The target is a coiled coil domain-containing protein from Candidatus Accumulibacter aalborgensis, possibly just one domain of it, and the binder is a nanobody. All structures and outcomes here are computed, not measured.

Target sequence: MSTRRDEYIEKMKLQLDDVNAKMSALEAKAQEAKAGAHEKYQAEMAKLREQSQLAIAKLDELRAAGEDSWETMVAEMEKLRDAFIRSFHYFKSQI

Starting nanobody, numbered sequentially rather than by an antibody scheme: DVQLQASGGGSVQAGGSLRLSCVASQNIDSFLYMGWYRQVPGSQRERVALIFGRSTLIAGSVEGRFTISRDNAKNSIYLQMNNLKPEDSAVYYCRAQGEDEYWGQGTQVTVSS

In silico complex, binder last:
Amino acid sequence: MSTRRDEYIEKMKLQLDDVNAKMSALEAKAQEAKAGAHEKYQAEMAKLREQSQLAIAKLDELRAAGEDSWETMVAEMEKLRDAFIRSFHYFKSQI
Amino acid sequence: DVQLQASGGGSVQAGGSLRLSCVASQNIDSFLYMGWYRQVPGSQRERVALIFGRSTLIAGSVEGRFTISRDNAKNSIYLQMNNLKPEDSAVYYCRAQGEDEYWGQGTQVTVSS
Repeated sequence: MSTRRDEYIEKMKLQLDDVNAKMSALEAKAQEAKAGAHEKYQAEMAKLREQSQLAIAKLDELRAAGEDSWETMVAEMEKLRDAFIRSFHYFKSQI
Repeated sequence: DVQLQASGGGSVQAGGSLRLSCVASQNIDSFLYMGWYRQVPGSQRERVALIFGRSTLIAGSVEGRFTISRDNAKNSIYLQMNNLKPEDSAVYYCRAQGEDEYWGQGTQVTVSS
């Protein structure tokens, strides 16, 4: 059981790290965009950073979760991960 | 359309307590997260506390003094503010993030020394 949980946590961490790295590249591209779009992109970047922060915080709590809370916290973790990825792809499509 | 109604602000002396309420016009389980932000004139809005599922995130400046909670039956979140300080004076805004972002109108908190 702990090995399966460790594998889940590591896989989730890698997935979040991958999206965060791609987000950093998009941030650089957004700063090169024309000045008229700058405010819009900064607002969208702030939203993405916030969702990333919540996903990371939930993952850290999942590492400490007991047997009784694991499945509920996994469901919450996946909801946050999916929302972060969806927002990332939306922002990417706008640049 | 989602509406958020914040209330519970007011004037209190330093060391006092206040409890803010935010009532949503729909079931709050549908939101990814909700929370409280505050703003003093001339400054950017500052995140105070977020609630997301069973998890919370509290700003370091208010850790140990403020707590956030929810009551799904009342479609509400709350901010319990204890040991208030003059620097906590601000307009406090409720926020809900679902597919879209929603803000309440704000409620003024004034802490006098």

The nanobody lies against a helical surface. Its Tyr33, Tyr37, Arg47 and Arg95 surround the target's Glu50, while its Leu32, Leu50 and Phe52 cover a greasy patch that includes target Leu54 and Leu80. The CDR2 loop also reaches target Lys58, Glu61 and Glu76. Each design is made from, and compared with, the best so far, called the working design.

What happens when R54S shortens a CDR2 side chain?

Prediction: The design ranks higher and becomes the working design. The binder's Arg54 lies against target Met73 and makes a backbone hydrogen bond to target Glu76. Serine gives up the methionine contact but keeps that bond and adds another to Glu76, suggesting that a short hydroxyl suits this acidic neighbor.

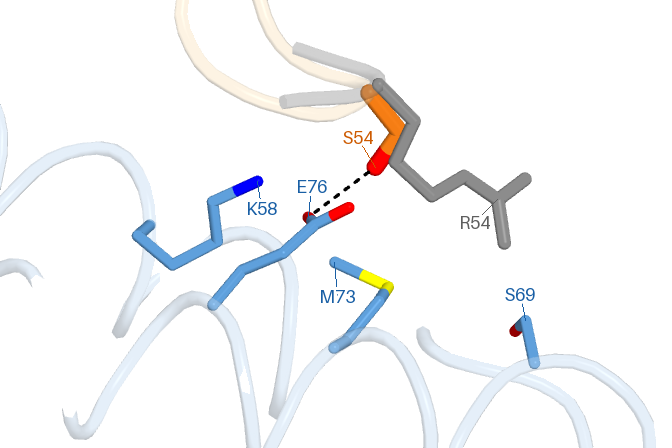
R54S near target Met73 and Glu76, with the old side chain gray, the new one orange and target residues blue. In every panel, a dashed line is a polar contact in that particular model; the description keeps to bonds found in a majority of the models.

How does F52L, in CDR2, fare?

Prediction: It is predicted to destabilize the complex. The phenylalanine spans target Leu54, Ala57, Lys58 and Leu80. Leucine retains Leu80 and picks up Glu76 but no longer packs against the others, so it probably fills the patch less well than a broad ring.

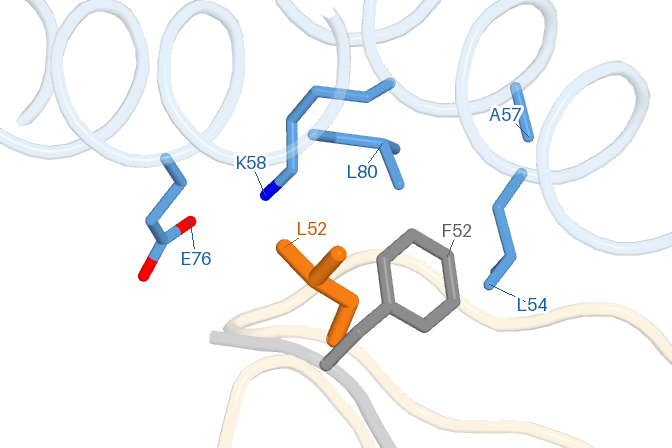
F52L among target Leu54, Ala57, Lys58 and Leu80.

What follows from Y33A/S54Y/S55Y?

Prediction: This is a far poorer predicted binder, with no reliable placement on the target. Alanine cannot reproduce Tyr33's hydrogen bond to target Glu50, and bulky rings replace the serines that bond to target Lys58, Glu61 and Glu76. Any of these could be responsible.

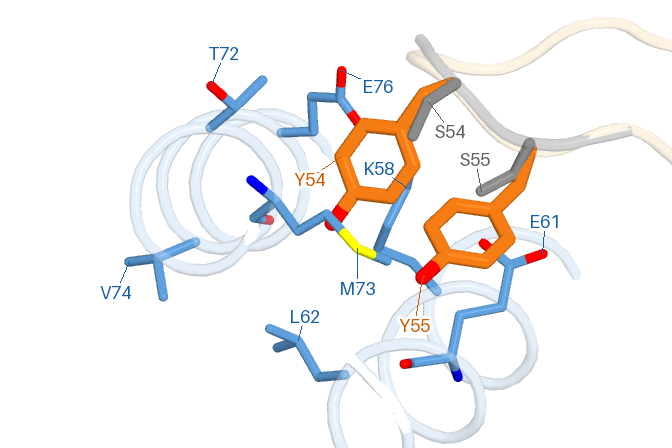
S54Y and S55Y overlaid on the earlier pose, near target Lys58, Glu61 and Glu76.

Where does L32W/Y33F/S55P rank?

Prediction: Far lower, and its pose is uncertain. Phenylalanine lacks the hydroxyl that meets target Glu50, and proline removes another hydroxyl while constraining CDR2. Tryptophan may also crowd the spot where the binder's Leu32 meets target Lys79, Leu80 and Ala83.

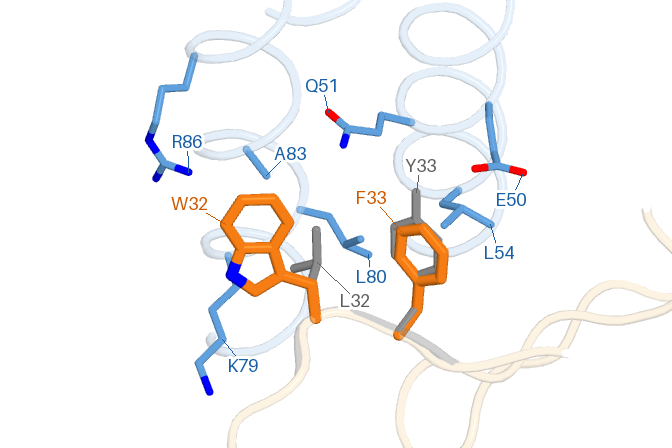
L32W and Y33F overlaid on the earlier pose, near target Glu50, Leu54 and Leu80.

What is the effect of Y33R/F52V/S55H?

Prediction: The complex is predicted to be strongly destabilized, and no dependable pose emerges. Arginine could in principle pair with target Glu50, but the design removes both rings that cover target Leu54 and enlarges the binder's residue 55. These effects cannot be separated.

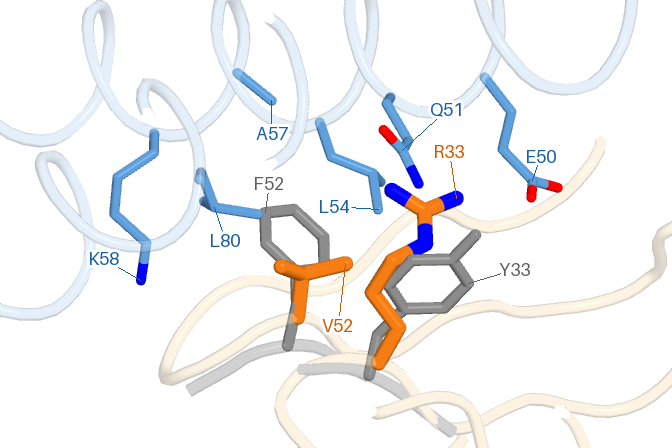
F52V and Y33R overlaid on the earlier pose, near target Glu50, Leu54 and Leu80.

And S55F on its own?

Prediction: The design ranks much lower. The binder's Ser55 hydrogen-bonds to target Lys58 and Glu61, whereas phenylalanine only presses against target Leu54, Ala57 and Glu61. The binder's Phe52 also loses Leu54 and its backbone bond to Lys58. Added nonpolar contact apparently cannot pay for these losses.

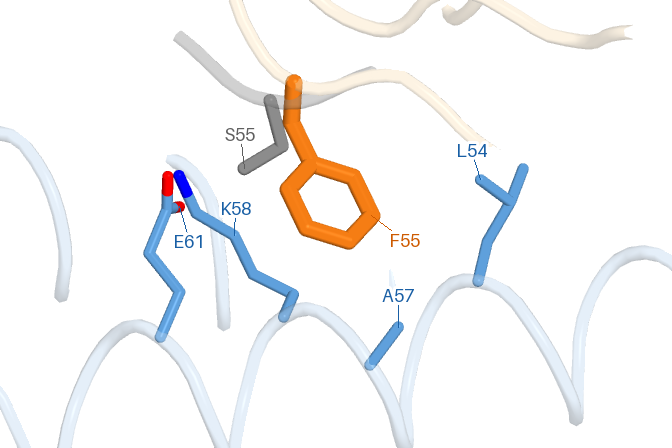
S55F beside target Leu54, Ala57, Lys58 and Glu61.

How does the polar replacement S55N compare?

Prediction: It too is a much poorer predicted binder. Asparagine keeps the hydrogen bonds to target Lys58 and Glu61, although the binder's Phe52 again loses its backbone bond to Lys58. The contacts hardly explain so large a drop; the longer side chain may fit the loop badly.

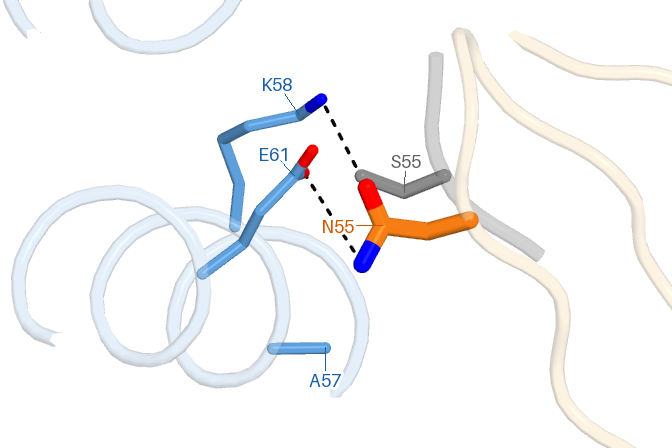
S55N beside target Ala57, Lys58 and Glu61.

What comes of L32D/L50W/F52W?

Prediction: It falls far down the ranking, without a trustworthy pose. Aspartate brings charge to where the binder's Leu32 covers target Leu80 and Ala83, and the tryptophans enlarge both CDR2 residues resting on target Leu54. Buried charge and crowding are both plausible causes.

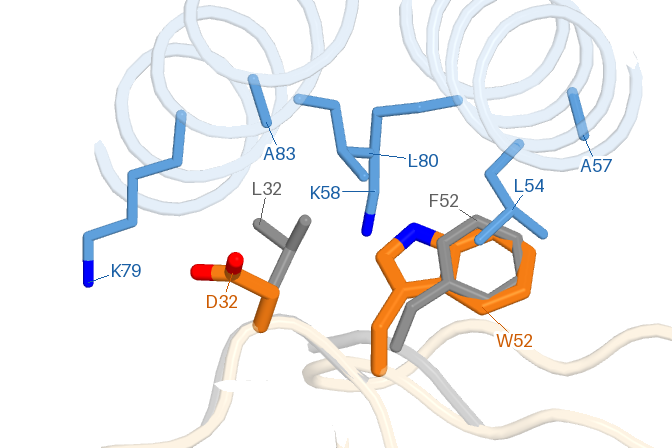
F52W and L32D overlaid on the earlier pose, near target Leu54, Leu80 and Ala83.

What does a positive charge do in F52R?

Prediction: The replacement is predicted to destabilize the complex. Arginine forms a salt bridge with target Glu76 and still touches Leu80, but it sits near the like-charged Lys79 and abandons Leu54, Ala57 and Lys58. The binder's Ser54 also swings from Glu76 to Lys58 and Glu61. As with leucine, losing the ring seems costly.

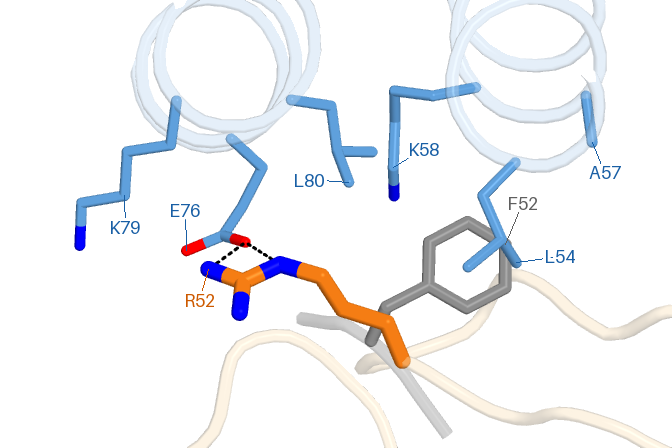
F52R among target Leu54, Glu76, Lys79 and Leu80.

How does L32F/Y33R/G53R turn out?

Prediction: It ranks far lower and cannot be placed with confidence. The binder loses Tyr33's packing on target Glu50 and Leu54, and gains bulk near target Leu80. Its Gly53, which only grazes target Lys58 and Glu76, becomes long and charged. No single cause can be identified.

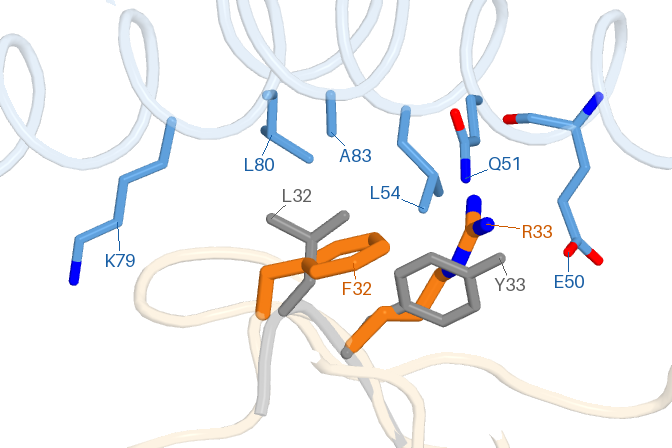
Y33R and L32F overlaid on the earlier pose, near target Glu50, Leu54 and Leu80.

What about G53T/S55A/L57A, all in CDR2?

Prediction: Predicted binding is much poorer, with no settled pose. The alanines remove the hydroxyl serving target Lys58 and Glu61 and the leucine lying on target Leu54, while threonine restricts a flexible glycine position. Each may contribute.

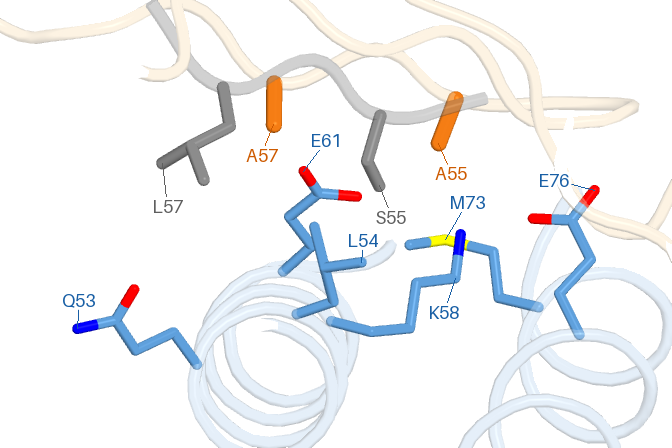
S55A and L57A near target Leu54, Lys58 and Glu61.

What happens with G53Y?

Prediction: It is predicted to stabilize the complex and is carried forward. Where glycine offers almost nothing, tyrosine lays its ring against target Glu76 and hydrogen-bonds to target Lys79. This apparently outweighs the loss of the binder's Ser54 bonds to Glu76 and its Phe52 backbone bond to target Lys58.

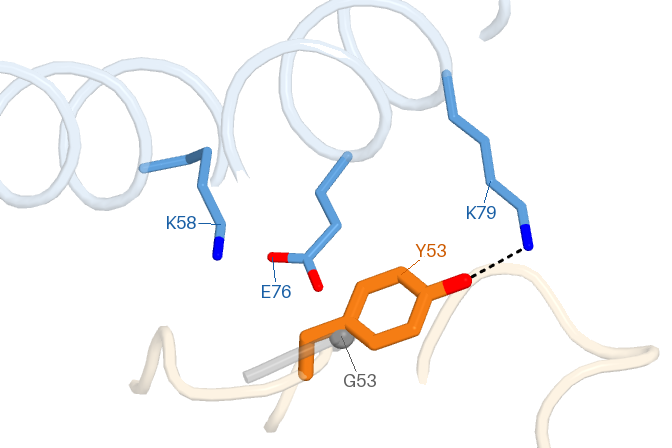
G53Y near target Lys58, Glu76 and Lys79.

How does L32T, in CDR1, affect the complex?

Prediction: The design ranks lower. Leucine nestles against target Lys79, Leu80 and Ala83, while the shorter, more polar threonine merely brushes the last two. The binder's Ser54 gains hydrogen bonds, but these seem not to replace the hydrophobic cover.

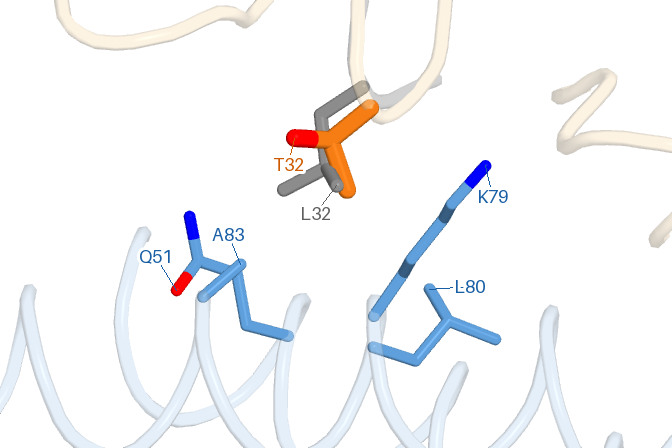
L32T beside target Lys79, Leu80 and Ala83.

What results from F52Y/S55T/Q97V?

Prediction: This is a better predicted binder and becomes the working design. The binder's Tyr52 keeps a ring on target Leu54, Glu76 and Leu80 and adds hydrogen bonds to the backbone of the last two. Its Thr55 keeps the bond to target Glu61 and packs against target Ala57 and Lys58, though it no longer bonds to the lysine. In CDR3, Val97 makes no lasting contact where glutamine made little. The gain belongs to the combination.

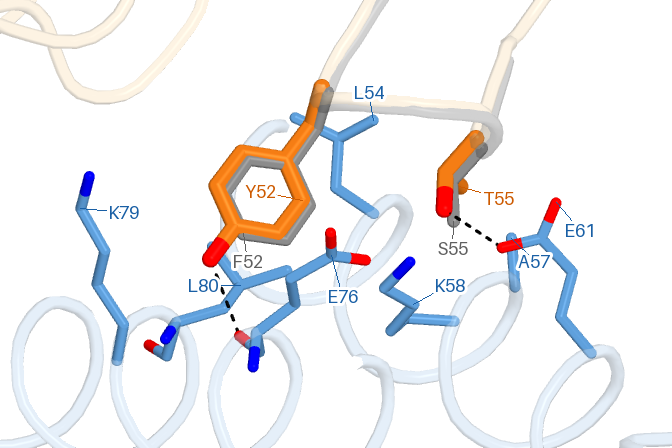
F52Y and S55T near target Ala57, Glu61, Glu76 and Leu80.

Where does Y52F/Y53G/T55S, which restores earlier CDR2 residues, stand?

Prediction: It ranks lower. The bonds from the binder's Tyr52 to the target backbone disappear, as do Tyr53's contacts with target Glu76 and Lys79, although the serines recover earlier hydrogen bonds. Val97 remains, so it is not enough alone to hold the gains.

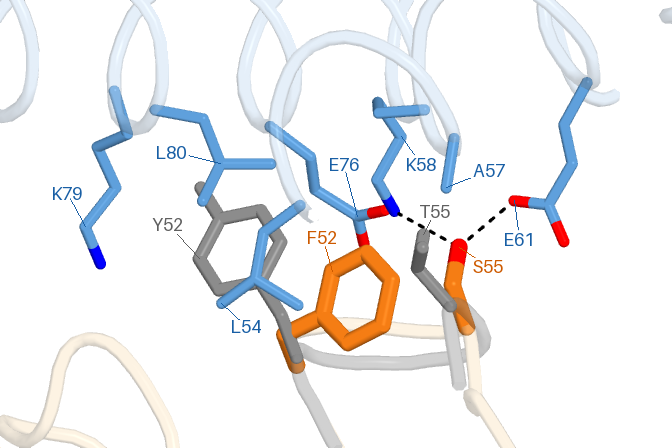
Y52F and T55S near target Lys58, Glu61, Glu76 and Leu80.

What does L32I/Y52R/R95D do?

Prediction: It is predicted to destabilize the complex severely, leaving the pose unresolved. The binder's Arg95 salt bridge to target Glu50 gives way to a potentially repulsive pair of acids. The ring on target Leu54 and Leu80 also goes, and the binder's residue 32 changes shape, so charge reversal may not be the whole story.

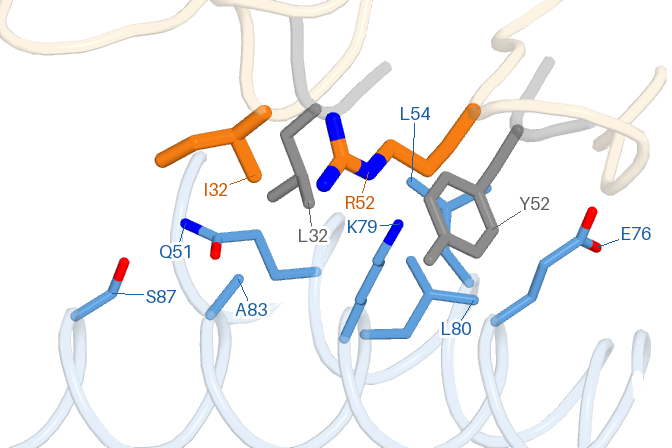
Y52R and L32I overlaid on the earlier pose, near target Leu54, Glu76 and Leu80.

How does E101A, in CDR3, compare?

Prediction: The ranking is essentially unchanged, and the working design stays. The glutamate only skims target Lys47 and alanine makes no steady contact, suggesting that this peripheral charge contributes little.

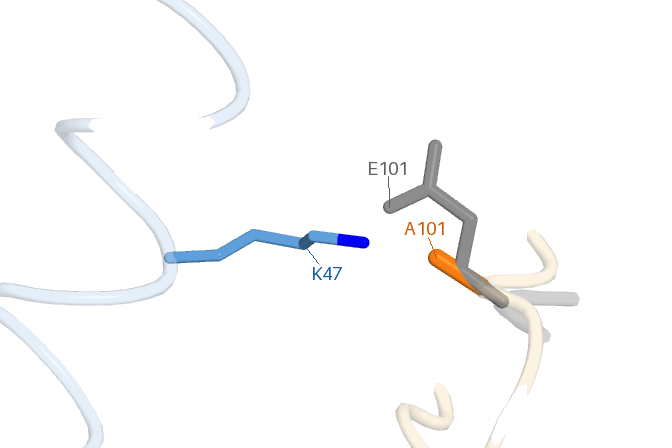
E101A near target Lys47.

What is the outcome of D29Q/S54D/L57F?

Prediction: It is a poorer predicted binder. Aspartate replaces the binder's Ser54 hydrogen bond to target Glu61 with a nearby like charge. Phenylalanine keeps target Gln53 but loses target Leu54, and the binder's Leu32 slips off target Leu80. Glutamine gives up only a faint touch on target Lys79. The individual costs are unknown.

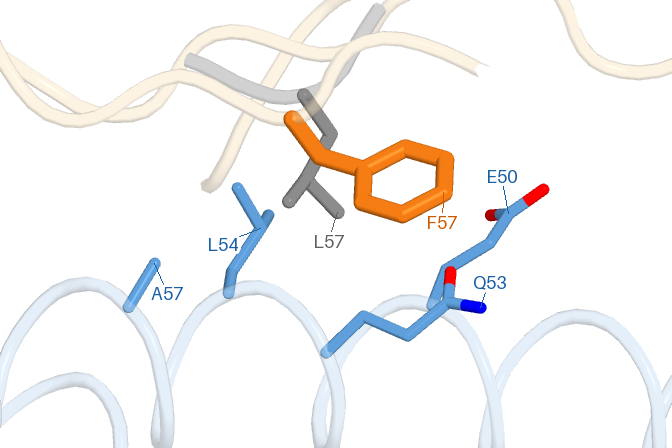
L57F near target Gln53 and Leu54.

The best design carries F52Y/G53Y/R54S/S55T/Q97V. It ranks far above the start, and its interface is predicted with confidence.

Final sequence: DVQLQASGGGSVQAGGSLRLSCVASQNIDSFLYMGWYRQVPGSQRERVALIYYSTTLIAGSVEGRFTISRDNAKNSIYLQMNNLKPEDSAVYYCRAVGEDEYWGQGTQVTVSS

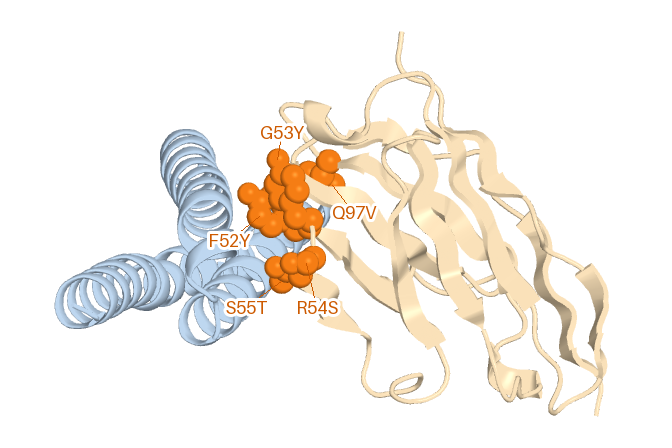
The final complex, with the target pale blue, the binder pale orange and side chains that differ from the start as orange spheres.

The predictions favor a binder that covers target Leu54 and Leu80 while satisfying the charged residues around them. Binder Leu32, Tyr33, Leu50, Leu57 and an aromatic ring at 52 supply the cover. Binder Tyr33, Tyr37 and Arg95 offer hydrogen bonds and a positive charge to target Glu50, although none is tested alone. In CDR2, the predictions favor tyrosine at 53, reaching target Glu76 and Lys79, and small hydroxyl side chains at 54 and 55, near target Glu61.

They disfavor shrinking binder Leu32 to threonine, trading the ring at 52 for leucine or arginine, and putting asparagine or phenylalanine at 55. Acids facing target Glu50 or Glu61 also look unpromising, though that evidence comes only from combined replacements.